Designing a minibinder against a DUF5655 protein

A tryptophan sits in a loop of the DUF5655 domain-containing protein from the Terrabacteria group, with arginines for neighbours. It belongs to a site that spreads across several strands and loops, which a 66-residue minibinder meets mainly with its third and fourth helices.

The target sequence, possibly one domain of the full protein, is: MTWTCPHCARRFGRRNQSHECAPALTVEEYFSTGPAFERPIFEVVREHLESLGPVVVEPVQVGVFFKRSRMFAELRPRTRWVVLSFVVPGVVSSDRVTRRMAVSSNRTYHLTRLRSPSDVDEEVRSWLTEAYLSSPV

The starting binder is: DLKESFKELMKDEKFRYYYKETMYYLNKGKFSETMKYLKKLENFIDDNGFDDVLIYIQVFFWFIFQ

This is the structural model for those sequences.
């Protein structure tokens, strides 16, 4: 279940969730600035996630959040790559994961770098799928 | 080690400014201004190679914004 603020149109996991009531960025507004290489990577990630089911796509100044009732993945642009962060049960042992942080007894935050749309391959798609399916509705 | 990395970053005037502004607007509940300074803060940390601080900041804000 999600709640849309009737004043700002931002989406949240709980009804009447406290927040700063500020207009949400549209995808077009977000990509009107920032590095040109980011959008093709974002589009491949978004396309995969939307093929799995409903997902809230929330652009903000720092990047793009992907949410069900809670955030399960995010993209953050850097100078030469896009950082994909995601939370799954257990630990992903791939060398492509540059950082790991336990966030609860059974969930771990992972960080990987995407340099091109081709980096969103079957392995990365499997991580995104697990993050989506394991995230609370 | 995270504590030593923060100590080193705090020596830099630009880091202190971005960190202070980010936390100030966070404590005021100002989402848009928080995001503005958080972008600057994260870029600075990343540019200086402090990945341990970067992931800490990202996880911290992940839980605040969910």
């Amino acid at each position: 279940m999600t709640w849309t603020c009737p004043h700002c149109a931002r989406r949240f996991g709980r009804r009447n969730q406290s927040h700063e009531c500020a207009p949400a960025l549209t995808v077009e507004e977000y990509f009107s600035t920032g590095p040109a290489f980011e959008r093709p990577i974002f589009e491949v990630v978004r396309e995969h996630l939307e093929s799995l089911g409903p997902v809230v796509v929330e652009p903000v100044q720092v990047g793009v959040f992907f949410k069900r009732s809670r955030m399960f993945a995010e993209l953050r642009p850097r100078t030469r790559w896009v950082v994909l962060s995601f939370v799954v049960p257990g630990v992903v042992s791939s060398d492509r994961v540059t950082r790991r942080m336990a966030v609860s007894s059974n969930r771990t935050y992972h960080l990987t770098r995407l340099r091109s749309p081709s980096d969103v391959d079957e392995e990365v798609r499997s991580w995104l799928t697990e993050a989506y399916l394991s995230s609370p509705v | 080690d995270l504590k030593e990395s923060f100590k080193e970053l705090m020596k830099d005037e630009k880091f202190r400014y971005y960190y202070k502004e980010t936390m100030y607007y966070l404590n005021k509940g100002k989402f848009s201004e928080t995001m503005k300074y958080l972008k600057k803060l994260e870029n600075f940390i990343d540019d200086n190679g402090f990945d341990d601080v970067l992931i800490y900041i990202q996880v911290f804000f992940w839980f605040i914004f969910q």

Every structure and every shift in binding here comes from prediction, not measurement. Each step makes one or more substitutions in the parent, the best binder so far.

What does lysine in place of Leu38 do? This leucine, in the binder's third helix, rests against target Val62. Predicted binding is far weaker, and no reliable bound arrangement emerges. A charged side chain is probably a poor partner for the nonpolar valine, and leucine stays.

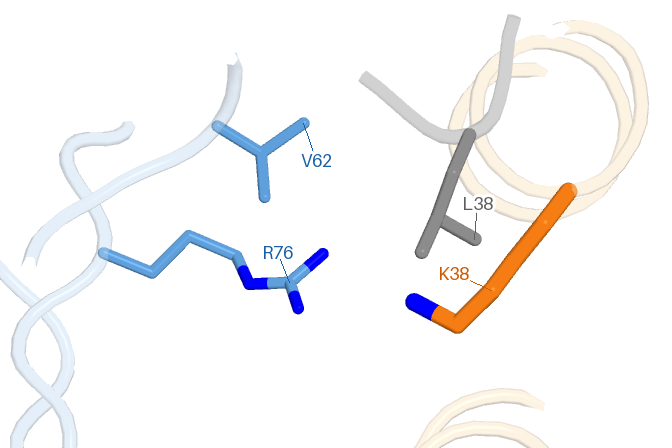
Lysine in place of Leu38 near target Val62 and Arg76, with the old side chain gray, the new one orange and target residues blue. Each close-up shows one of several predicted models, with close polar atoms joined by dashes; only those that persist from model to model count as bonds in the text.

How does the binder fare with tyrosine in place of Phe31 and lysines in place of Asp46, Asp51 and Leu54? Phe31 touches target Arg10, Glu20 and Val60, Asp46 and Leu54 meet target Arg78, and Asp51 forms a salt bridge with target Arg113. The variant ranks far lower and is dropped. Its placement is uncertain, but lysines facing arginines suggest charge repulsion.

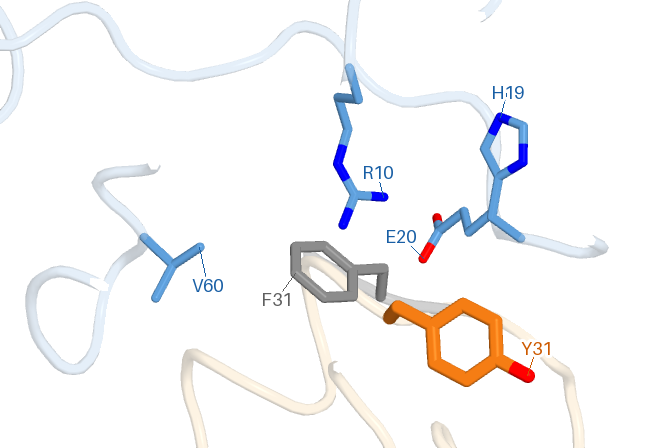
Tyrosine in place of Phe31, overlaid on the parent's pose, with target Arg10, His19, Glu20 and Val60.

What about glycine in place of Met35, serine in place of Asp47, tryptophan in place of Phe63 and valine in place of Phe65? Met35 lies along target Val60, Gln61 and Val62, and Asp47 grazes target Thr79. Binder Phe63 and Phe65 meet target Val103 and Phe65, respectively. The set is predicted to destabilize the complex severely. There is no dependable structure to inspect, though glycine and valine may both remove useful packing.

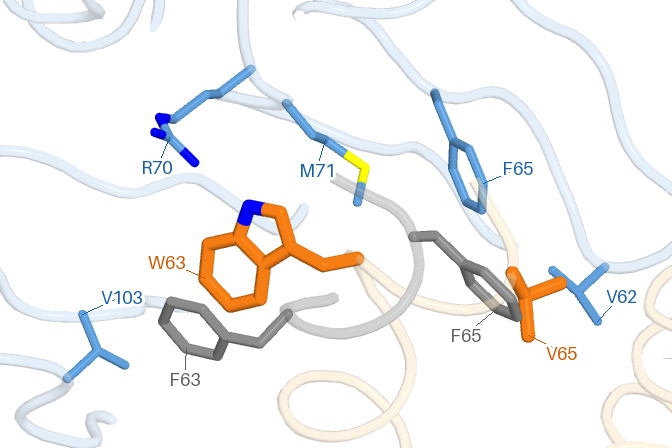
Tryptophan in place of Phe63 and valine in place of Phe65, overlaid on the parent's pose, with target Phe65, Met71 and Val103.

What happens with tyrosines in place of Leu38, Asp47 and Asp51, plus arginine in place of Lys39? Leu38 and Lys39 share target Val62, Asp47 brushes target Thr79, and Asp51 pairs with target Arg113. The modelled interface deteriorates. Tyr38 hydrogen-bonds to target Arg76 and Arg39 to the backbone of target Gln61, while Tyr51 leans on target Arg99 and Tyr47 finds no steady partner. Losing the salt bridge may outweigh these gains, but no substitution can be singled out.

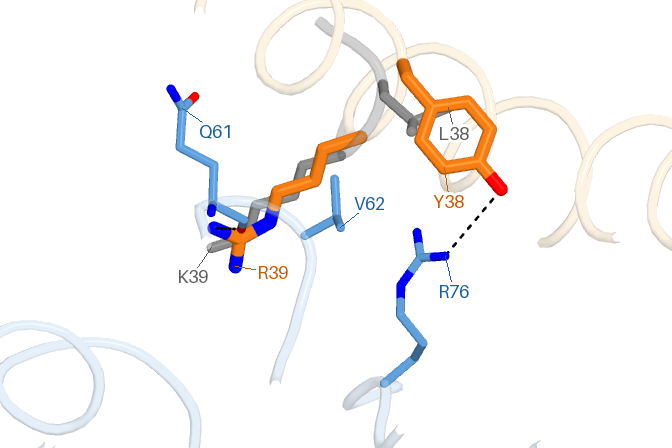
Arginine in place of Lys39 and tyrosine in place of Leu38, with target Gln61, Val62 and Arg76.

Does histidine in place of Gln58 change anything? From the fourth helix, this glutamine touches target Arg76 and hydrogen-bonds to target Arg78, Ser85 and Tyr109. Predicted binding is about the same, so glutamine remains. Histidine keeps only the Arg76 contact, and the contacts do not explain why losing the hydrogen bonds costs so little.

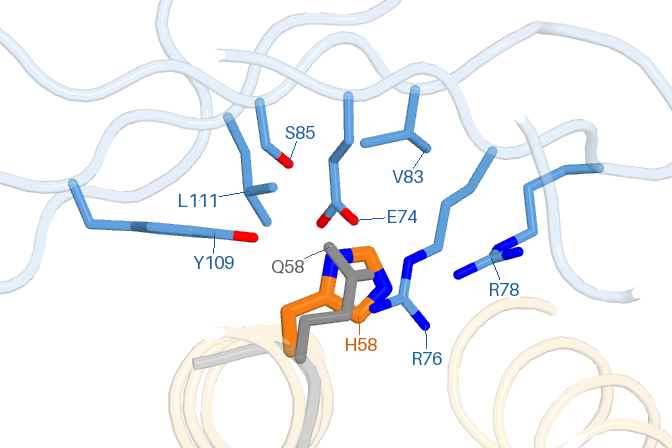
Histidine in place of Gln58, with target Arg76, Arg78, Ser85 and Tyr109.

How does tryptophan in place of Leu38, the leucine against target Val62, compare? It is predicted to diminish binding. The new ring loses Val62 and only skims target Arg76, although binder Phe61 picks up target Val62 and Phe65. Taken with the lysine result, this suggests that the position suits a nonpolar side chain of modest size.

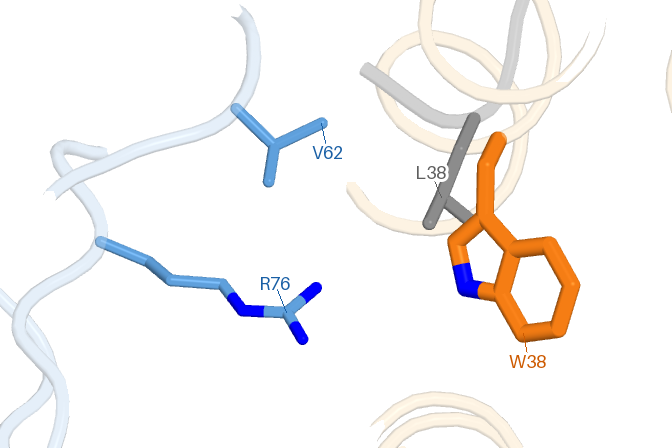
Tryptophan in place of Leu38, with target Val62 and Arg76.

What comes of glutamine in place of Met35? The methionine runs alongside target Val60, Gln61 and Val62. Predicted binding is much stronger, and this variant becomes the parent. Glutamine preserves that packing and adds hydrogen bonds to the backbone of Gln61 and Val62, so its amide probably satisfies polar groups that methionine could only cover. Elsewhere, binder Ser32 and Asp46 gain hydrogen bonds to target Gln61 and Trp81, respectively.

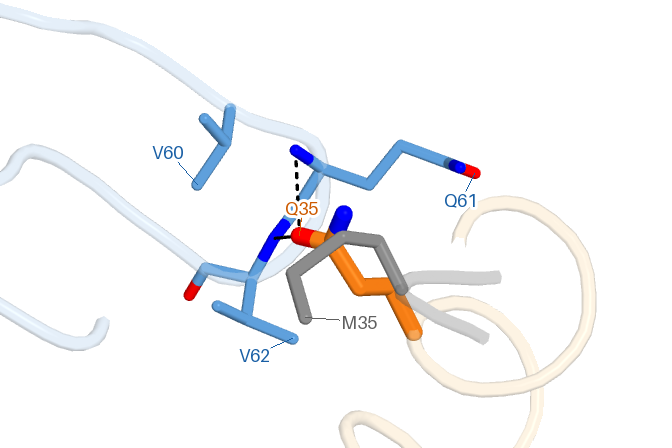
Glutamine in place of Met35, with target Val60, Gln61 and Val62.

What follows from histidine in place of Phe31, leucines in place of Lys36 and Glu42, and tyrosine in place of Trp62? Phe31 contacts target Glu20, Lys36 grazes target Gln61, and Glu42 forms salt bridges with target Arg76 and Arg78. Trp62 spreads over target Met71 through Glu74, Ser85, Val87 and Tyr109. The combination ranks far lower. Leu42 still touches Arg76 but cannot pair with its charge, and Tyr62 covers less of the target. The lost salt bridges are one plausible cause.

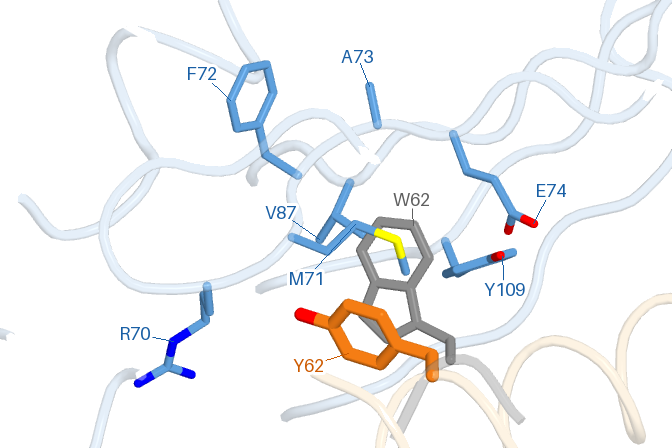
Tyrosine in place of Trp62, with target Met71, Phe72, Val87 and Tyr109.

And aspartate in place of Phe31, which touches target Glu20 and shares a backbone hydrogen bond with it? The ranking is essentially unchanged, and the parent stands. Aspartate keeps the backbone bond and gains a salt bridge to target Arg10, but brings its negative charge close to Glu20. Attraction and repulsion may cancel.

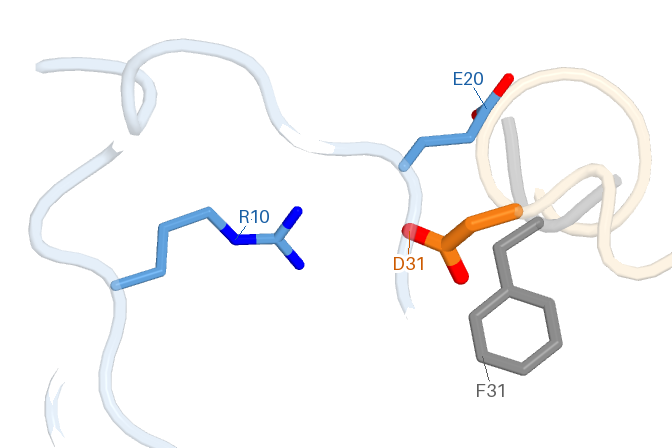
Aspartate in place of Phe31, with target Arg10 and Glu20.

Where does the design land with leucine in place of Phe31, phenylalanine in place of Leu38, glycine in place of Asp46 and alanine in place of Leu54? Phe31, Leu38 and Leu54 meet target Glu20, Val62 and Leu111, respectively. Asp46 now pairs with target Arg78 and Arg113 and hydrogen-bonds to target Trp81. Predicted binding is much weaker, with no trustworthy model of the complex. Stripping away the aspartate's charge and shortening Leu54 could both contribute.

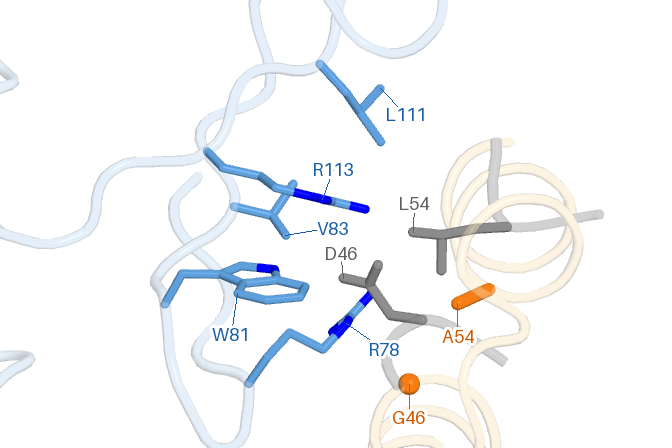
Glycine in place of Asp46 and alanine in place of Leu54, with target Arg78, Trp81, Leu111 and Arg113.

What does tyrosine in place of Trp62 do on its own? The tryptophan covers the broad patch around target Met71, Val87 and Tyr109. The modelled interface improves, and tyrosine is carried forward. It retains those particular partners and adds a hydrogen bond to the backbone of Met71, which seems to more than repay the smaller footprint. The earlier combination containing Tyr62 therefore probably suffers from its other substitutions.

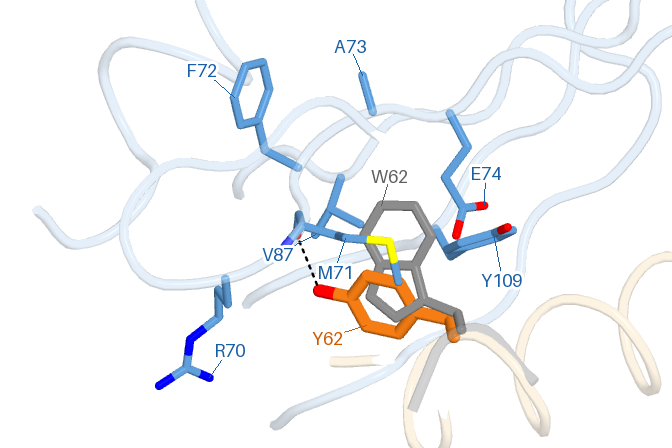
Tyrosine in place of Trp62, with target Met71, Glu74, Val87 and Tyr109.

Does leucine in place of Lys30 matter? This lysine sits in a binder loop and only just reaches target Glu20. Predicted binding holds level, so lysine stays. Leucine makes the same glancing contact, suggesting that neither side chain contributes much here.

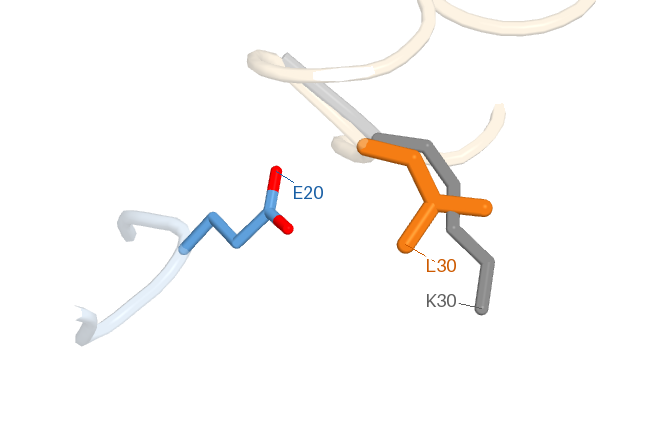
Leucine in place of Lys30, with target Glu20.

What is the effect of tryptophan in place of Glu42, the acid paired with target Arg76 and Arg78? The substitution is predicted to destabilize the complex greatly, and the binder cannot be placed with confidence. A bulky neutral ring cannot form salt bridges and may also crowd the arginines. This fits the poor showing of the combination containing Leu42.

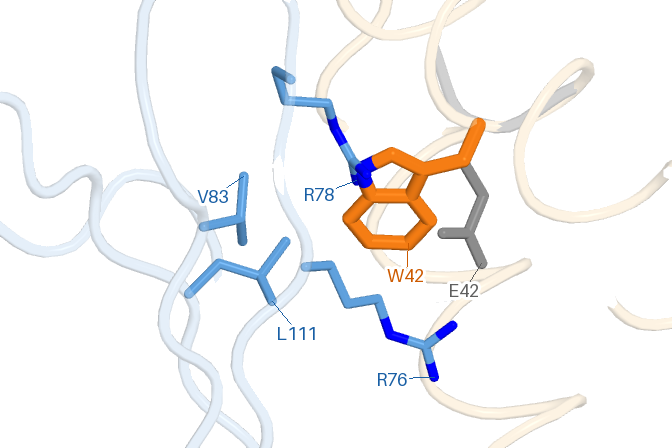
Tryptophan in place of Glu42, overlaid on the parent's pose, with target Arg76 and Arg78.

How about phenylalanine in place of Tyr62? The tyrosine lies against target Met71, Val87 and Tyr109 and hydrogen-bonds to the Met71 backbone. The modelled interface deteriorates sharply. Phenylalanine touches the same residues but lacks the hydroxyl for that bond, and binder Gln66 loses its own bond to Met71. It seems to offer neither tyrosine's polar anchor nor tryptophan's breadth, so tyrosine remains.

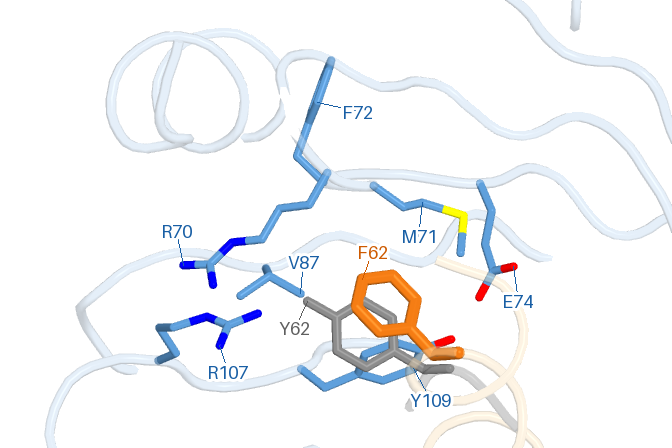
Phenylalanine in place of Tyr62, with target Met71, Val87 and Tyr109.

What results from serine in place of Asp1, arginines in place of Lys39 and Asn48, and glutamine in place of Asn43? Asp1 and Asn48 have no steady target contact, Lys39 touches target Val62, and Asn43 skims target Pro77 and Arg78. Together they are predicted to boost binding, and all four pass into the new parent. Arg39 keeps Val62, reaches Pro77 and hydrogen-bonds to target Tyr30. Gln43 lies against Arg78 and hydrogen-bonds to the backbone and side chain of target Thr79. Ser1 and Arg48 find no lasting partner. Longer reach at positions 39 and 43 may help, though this step cannot divide the credit.

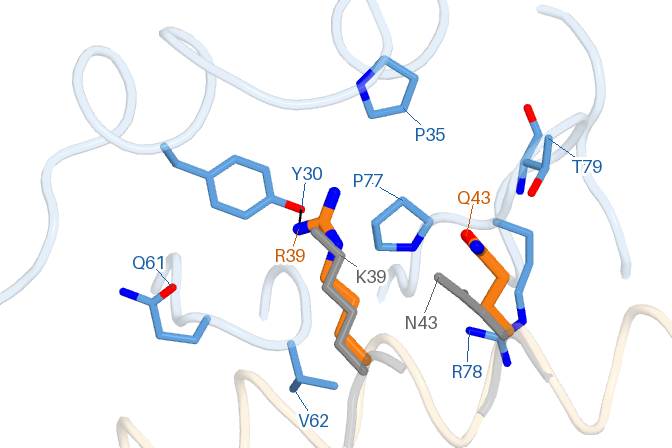
Arginine in place of Lys39 and glutamine in place of Asn43, with target Tyr30, Pro77, Arg78 and Thr79.

How does the parent respond to isoleucine in place of Gln43, leucine in place of Asp46, glutamate in place of Leu54 and tryptophan in place of Phe65? Gln43 bonds to target Thr79, and Asp46 to target Arg78, Trp81 and Arg113. Binder Leu54 and Phe65 rest on target Leu111 and Phe65. This variant ranks far lower and yields no convincing complex. Mismatched chemistry is a likely reason, since nonpolar groups replace polar partners and a charge replaces a nonpolar contact.

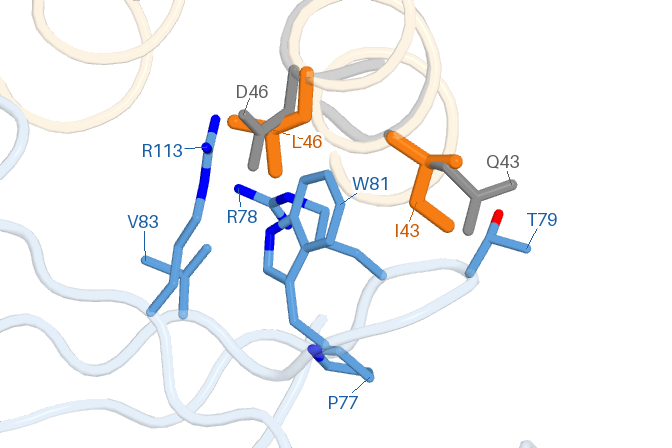
Leucine in place of Asp46 and isoleucine in place of Gln43, overlaid on the parent's pose, with target Arg78, Thr79, Trp81 and Arg113.

What of tyrosine in place of Lys30, glutamate in place of Asp47, glycine in place of Asp51 and lysine in place of Leu54? Lys30 lightly touches target Glu20, as Asp47 does target Thr79 and Trp81. Asp51 meets target Arg99 and pairs with target Arg113, while Leu54 sits on target Leu111. Predicted binding is far weaker, and the bound geometry is unclear. Removing an acid and adding a lysine probably suits this arginine-rich surface badly, and glycine may loosen the helix.

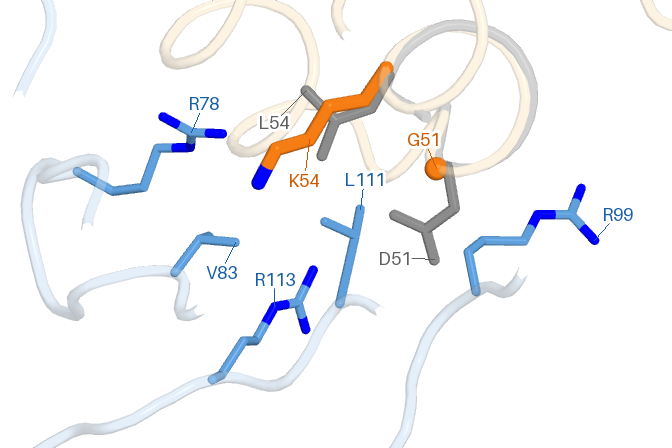
Glycine in place of Asp51 and lysine in place of Leu54, overlaid on the parent's pose, with target Arg99, Leu111 and Arg113.

What does arginine in place of Asp46 do alone? The aspartate bridges target Arg78 and Arg113 and hydrogen-bonds to target Trp81. Reversing its charge is predicted to diminish binding drastically. No reliable structure results, but repulsion from those arginines is the natural inference, and every combination that removes Asp46 also ranks far lower.

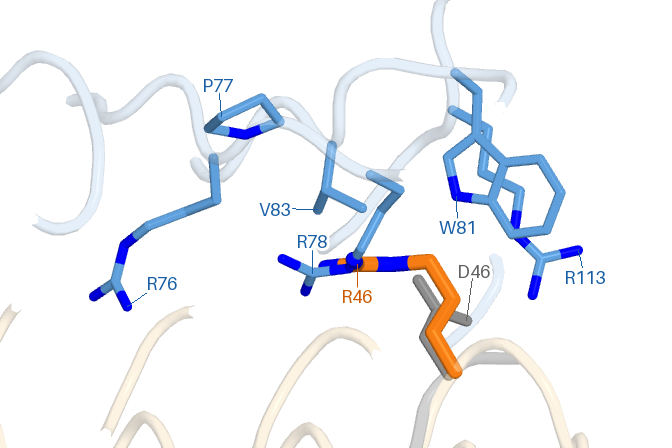
Arginine in place of Asp46, overlaid on the parent's pose, with target Arg78, Trp81 and Arg113.

What happens with lysine back in place of Arg39? The arginine hydrogen-bonds to target Tyr30 and touches target Val62 and Pro77. The two designs rank about equally, and the parent keeps arginine. Lysine contacts only Val62, so arginine's extra contacts appear dispensable. That points toward Gln43 as the source of the earlier gain, although no variant isolates it.

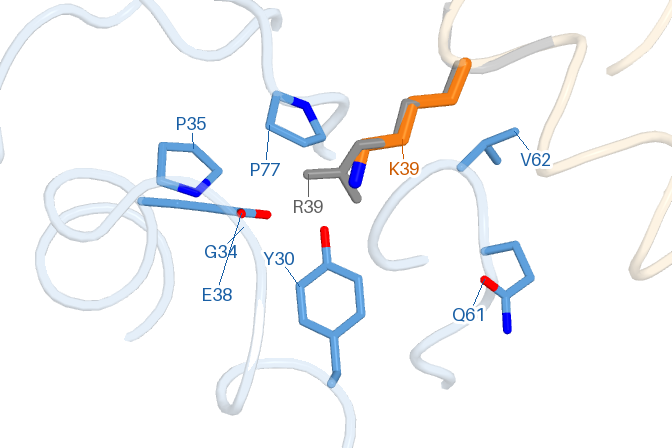
Lysine in place of Arg39, with target Tyr30, Val62 and Pro77.

The best design overall differs from the start by carrying Ser1, Gln35, Arg39, Gln43, Arg48 and Tyr62. It ranks far higher than the starting binder, and its interface is predicted with confidence.

Its sequence is: SLKESFKELMKDEKFRYYYKETMYYLNKGKFSETQKYLRKLEQFIDDRGFDDVLIYIQVFFYFIFQ

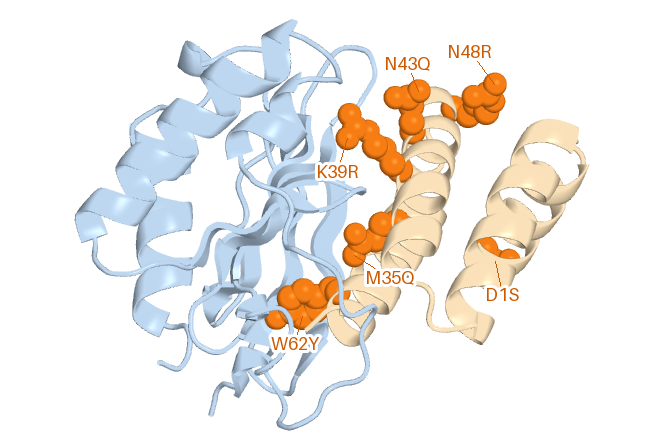
The whole final complex, with the target pale blue, the binder pale orange and side chains that differ from the start as orange spheres.

Against this target, the predictions favor side chains that combine packing with hydrogen bonds to the target's backbone: glutamine at binder position 35, beside target Gln61, and tyrosine at 62, beside target Met71. They also favor acids at binder positions 42 and 46, and probably 51, facing target Arg76, Arg78 and Arg113. Leucine at 38 suits target Val62. On less direct evidence, they favor glutamine at 43 and a nonpolar face on the fourth helix, formed by positions 54, 55, 59, 63 and 65.

Binder positions 30, 31, 39 and 58 each tolerate the one substitution tried there alone. The things to avoid, by these predictions, are a positive charge or a bulky ring at 38, loss of the acid at 42, phenylalanine at 62, and a positive charge at 46, among the arginines around target Trp81.